Mutating a nanobody against a Kitasatospora protein

The target is a putative restriction endonuclease domain-containing protein from Kitasatospora.

Target sequence: MWSKWMNAPARGWTGEEIGDTEFPFSWELVDGLVTPVPLHDWWHDRVRDSLNAAVRPQAVEPVSVIGPTTLVFDPCNWVRPDMVVYDASGLDVRTTVTLPLRSVLLTVEVVVPATRSTDRFRKPAQYAGGGVPSYWRVERGDDDVPVVHEFRLDPEQGVHLPVAVHEGSLRTELPFPVEIDLKRLVRR

Starting nanobody, numbered sequentially along the chain: QVQLAESGGGLVQAGGSLRLSCAASGRTENIRVMGWFRQAPGKERDFVAGILVLLGATYYADSVKGRFTITRDNYKNTLYLQMDSLKPEDTAVYYCKGLTLTDGGYSTYDVWGQGTLVTVSS

Nothing here has been assayed: the structures and all effects on binding are a model's predictions.

What happens when the binder changes V to A at position 33, Y to R at position 59 and S to T at position 107? The result is a large predicted gain. In CDR2, Y59 rests against target P155, whereas the positively charged R59 forms salt bridges with D154 and E156 on either side of it. Binder position 33 still meets P155, and position 107 stays at the fringe. Charge pairing is a plausible cause, though this trial cannot separate the mutations. The variant becomes the template, the best design so far and the base for further mutations.

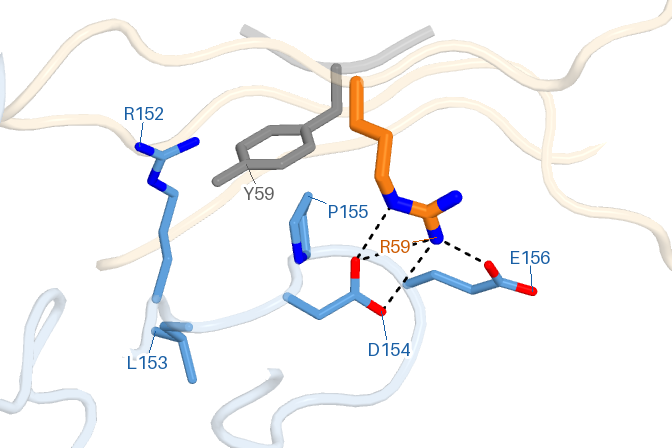
Y to R at position 59, with the old side chain gray, the new one orange and target residues R152 to E156 blue. In every panel, a dashed line is a polar contact in that particular model; the text goes by what most predictions agree on, which may be fewer bonds.

How does D to N at position 110, in CDR3, affect the design? It brings a predicted gain and joins the template. Neither side chain makes a lasting contact with the target, so direct contacts do not explain the result. Removing a negative charge may help indirectly.

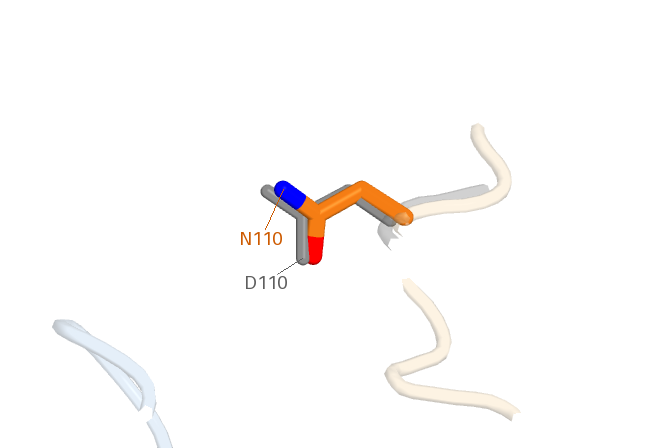
D to N at position 110, with no target residue near enough to be drawn.

What follows from R to Y at position 59, D to Y at position 103 and G to D at position 105? A large loss is predicted. The variant cannot be placed reliably on the target, so its contacts are unknown. It gives up the arginine that pairs with target D154 and E156, but the CDR3 mutations could also matter, although those positions have little or no contact in the template.

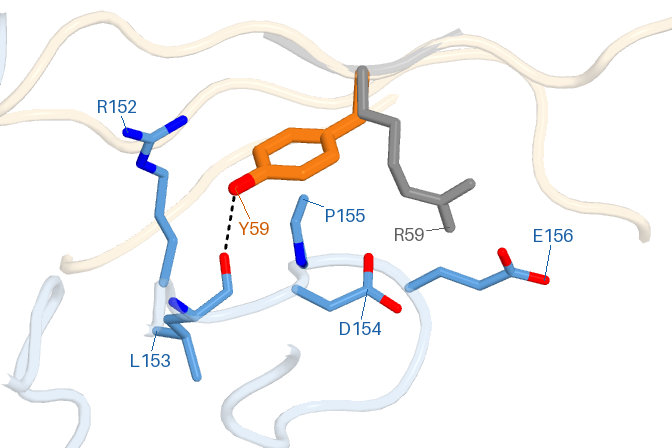
R to Y at position 59, beside target residues R152 to E156.

What if R to Y at position 59 comes with G to S at position 104 and T to S at position 107? This too is a large predicted loss, with no dependable model of the complex. In the template, G104 has no stable contact and T107 only grazes target F73 and G129. Suspicion falls on the missing arginine, which this trial shares with the previous one.

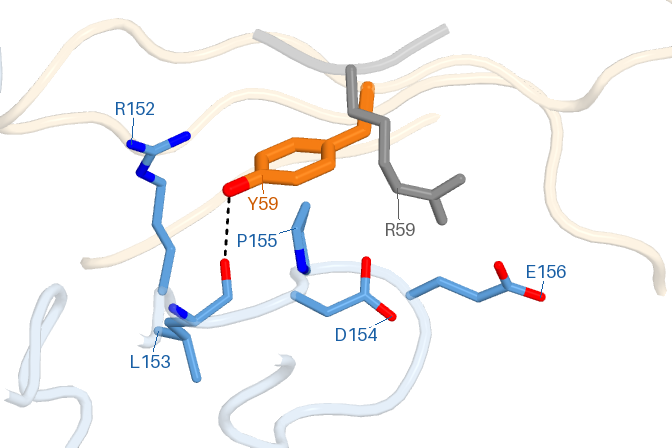
R to Y at position 59, near target D154, P155 and E156.

How does the binder fare with G to L at position 50, L to T at position 55 and Y to R at position 106? It suffers a large predicted loss, and its placement is uncertain. The template's L55 lies on a hydrophobic patch of target L105, P133, L174 and P175, while its Y106 covers target V72 to P75. More polar replacements may suit those surfaces poorly, and leucine may crowd the space at position 50.

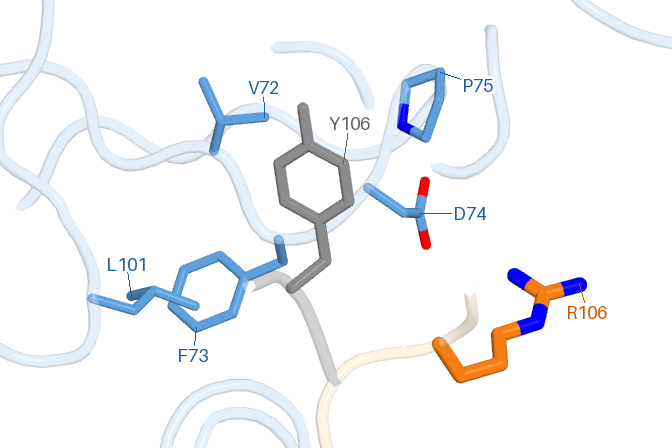
Y to R at position 106, with the variant laid onto the template's pose near target V72 to P75.

What does L to K at position 55 do alone? The prediction is a loss. Of the target residues that leucine reaches, lysine keeps L174 and lets go of L105, P133 and P175. A flexible, charged side chain is probably a poor match for this nonpolar patch, and the template keeps L55.

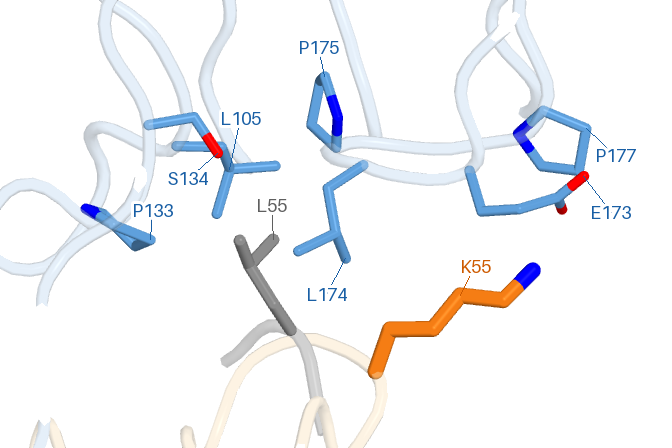
L to K at position 55, with target L105, P133, L174 and P175.

What about L to I at position 55 together with T to R at position 107? The pair gives a predicted gain and makes the new template. Binder I55 stays against target P133, L174 and P175, though it no longer reaches L105. Where T107 only brushes the target, R107 forms a salt bridge with D74 and a hydrogen bond from its backbone to that of F73. This new CDR3 attachment seems the likelier contributor, but neither mutation is tested alone.

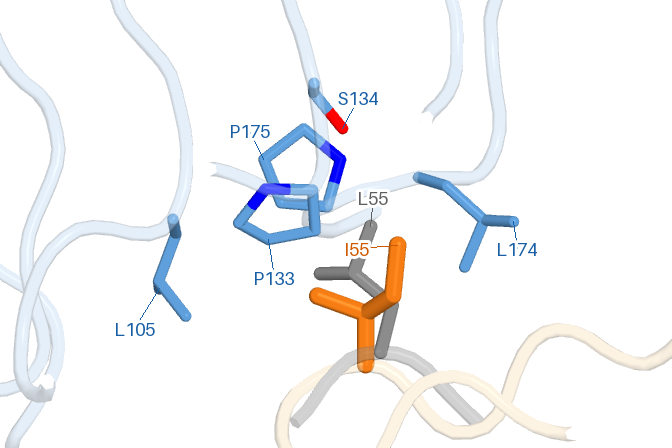
L to I at position 55, among target L105, P133, L174 and P175.

Does L to V at position 52, in CDR2, make a difference? Predicted binding is essentially unchanged, and the template retains leucine. The shorter valine still meets target P133 and L153 but loses R152 and P155. Binder I55 picks up target R152 and binder L99 settles against target L153, which may compensate.

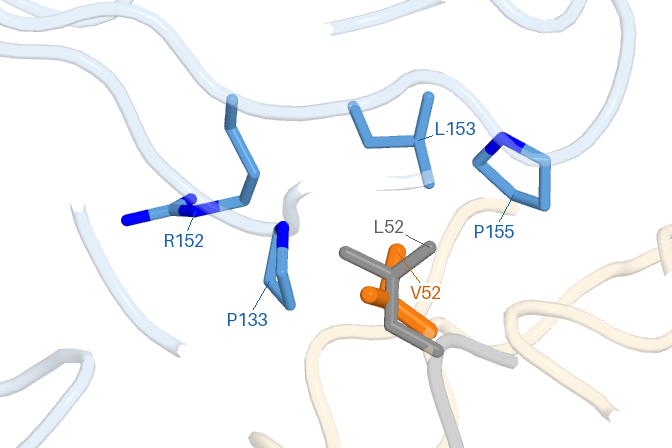
L to V at position 52, with target P133, R152, L153 and P155.

What comes of L to I at position 54, R to H at position 59 and Y to E at position 106? Together they cause a large predicted loss. Histidine, shorter and mostly neutral, makes no salt bridge to target D154 or E156. Binder E106 loses target V72 and P75 and puts a negative charge beside D74, while binder I54 keeps target L105 but not S103. Poorer charge matching and thinner packing may both contribute.

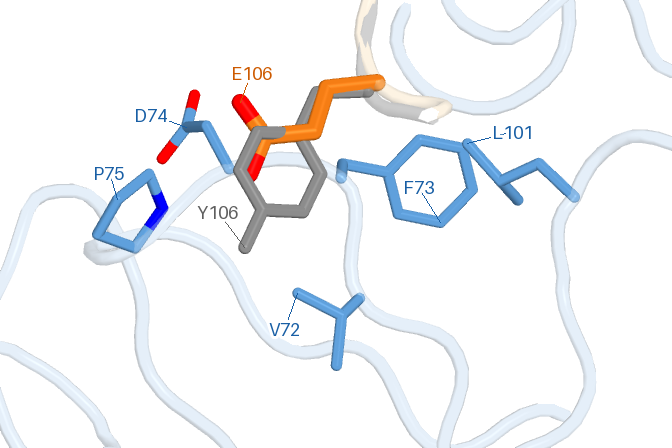
Y to E at position 106, next to target V72 to P75.

How do G to M at position 50 and L to E at position 101 turn out? They produce a large predicted loss, with no trustworthy arrangement of the complex. The binder's L101 normally nestles against the target's L101, R102 and G130, where burying a charge could be costly. Methionine also adds bulk where glycine just skims target P155. Either could be responsible.

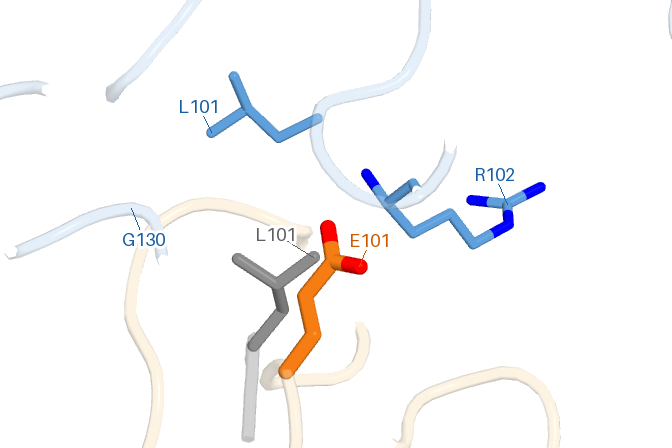
L to E at binder position 101, with target L101, R102 and G130.

What is the effect of I to V at position 51, Y to Q at position 106 and T to I at position 108? A predicted loss follows. Binder Q106 holds only F73 of the target stretch that tyrosine covers. Binder I108 keeps the backbone pairing with target G129 but, lacking a hydroxyl, loses threonine's additional hydrogen bond, along with the contact to G130. Position 51 remains peripheral, so the CDR3 mutations are the likelier causes.

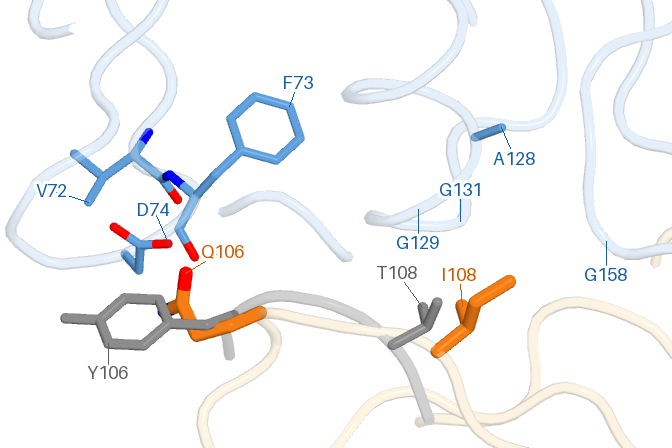
Y to Q at position 106 and T to I at position 108, with target V72, F73, D74 and G129.

Where do L to K at position 54, R to L at position 59 and L to N at position 101 lead? They lead to a large predicted loss. Binder K54 finds a salt bridge with target D87, and binder N101 hydrogen-bonds to the backbone of target G130 while leaving target L101. Binder L59 trades the salt bridges to target D154 and E156 for contact with P155. The new polar contacts apparently fail to repay what is given up.

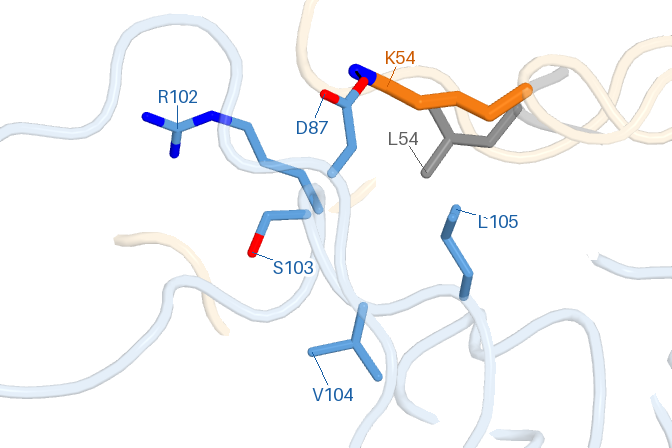
L to K at position 54, with target D87 and R102 to L105.

What happens with R to Y at position 59 and L to N at position 99? The model predicts a large loss and offers no convincing placement. The template's L99, in CDR3, has only glancing contact with target L153 and G158. Making it polar might disturb the loop, on top of removing the charge at position 59.

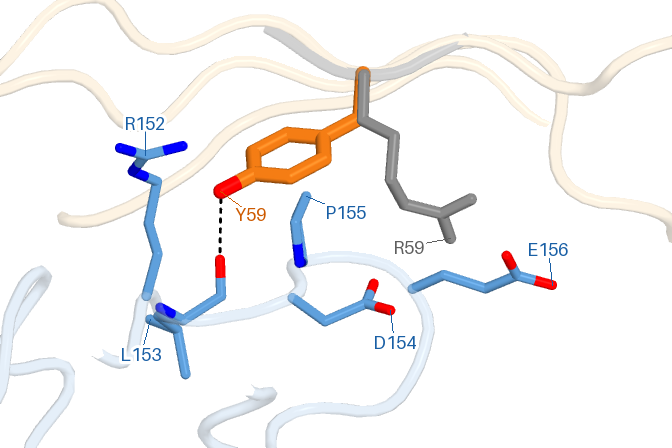
R to Y at position 59, alongside target R152 to E156.

How does the design respond to R to K at position 32, L to Q at position 52 and Y to W at position 106? The predicted loss is large. In CDR1, K32 keeps the hydrogen bond to the backbone of target R102 but no longer packs against that residue. Binder Q52 gains a hydrogen bond to the backbone of target L153 while losing R152 and P155, and binder W106 misses target P75. These modest changes may add up, though none can be singled out.

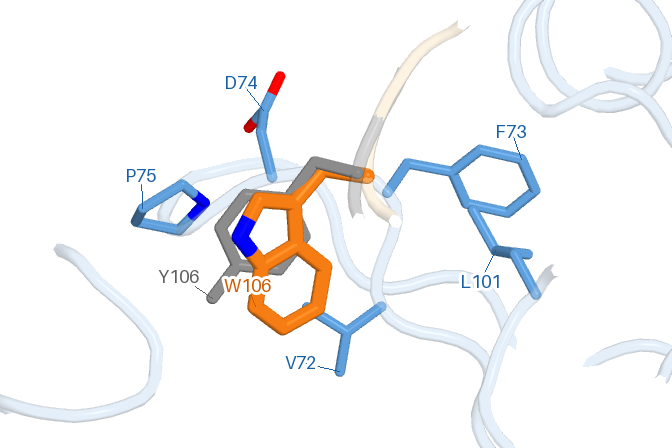
Y to W at position 106, with target V72 to P75 and L101.

What does R to Y at position 59 do by itself? It gives a predicted loss, and the template stands. Tyrosine lies against target R152 and P155 and hydrogen-bonds to the backbone of L153, but the salt bridges to D154 and E156 are gone. This isolates the value of arginine and supports charge pairing as the reason. The larger losses when this mutation has companions suggest that they do harm too.

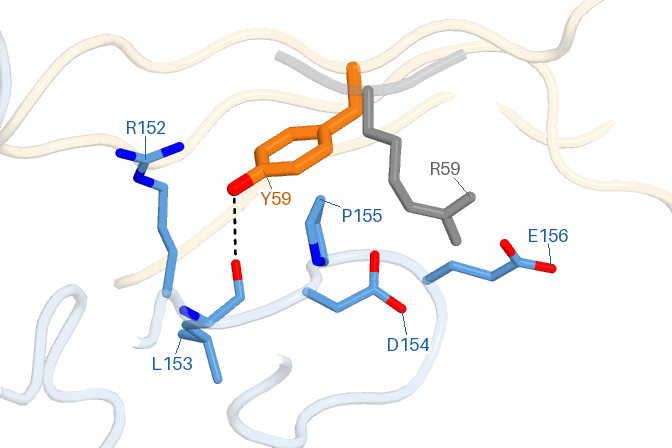
R to Y at position 59, with target R152, L153, D154, P155 and E156.

The best design overall carries A33, I55, R59, R107 and N110, and shows a large predicted gain over the start, with a confidently modelled interface.

Its sequence: QVQLAESGGGLVQAGGSLRLSCAASGRTENIRAMGWFRQAPGKERDFVAGILVLIGATRYADSVKGRFTITRDNYKNTLYLQMDSLKPEDTAVYYCKGLTLTDGGYRTYNVWGQGTLVTVSS

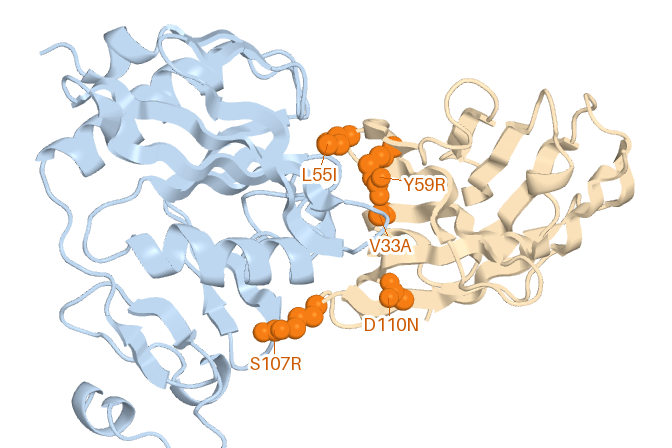
The whole final complex, with the target pale blue, the binder pale orange and side chains that differ from the start as orange spheres.

The predictions favor a binder that meets this target's acidic residues with positive charge. The clearest case is arginine at position 59, facing target D154 and E156. Arginine at 107, facing target D74, also appears useful, although it arrives with another mutation. At position 110, neutral asparagine is preferred to aspartate despite having no lasting contact.

Elsewhere they favor nonpolar packing: isoleucine or leucine at binder position 55 against target P133, L174 and P175, and leucine or valine at 52 against target P133 and L153. Combined trials suggest, less firmly, keeping the binder's Y106 across target V72 to P75, its R32 and L101 by target R102, its L54 on target L105 and its T108 bonded to target G129. They argue against replacing R59 or putting lysine at 55, and more tentatively against bulk at 50 or polar substitutes at 101 and 106.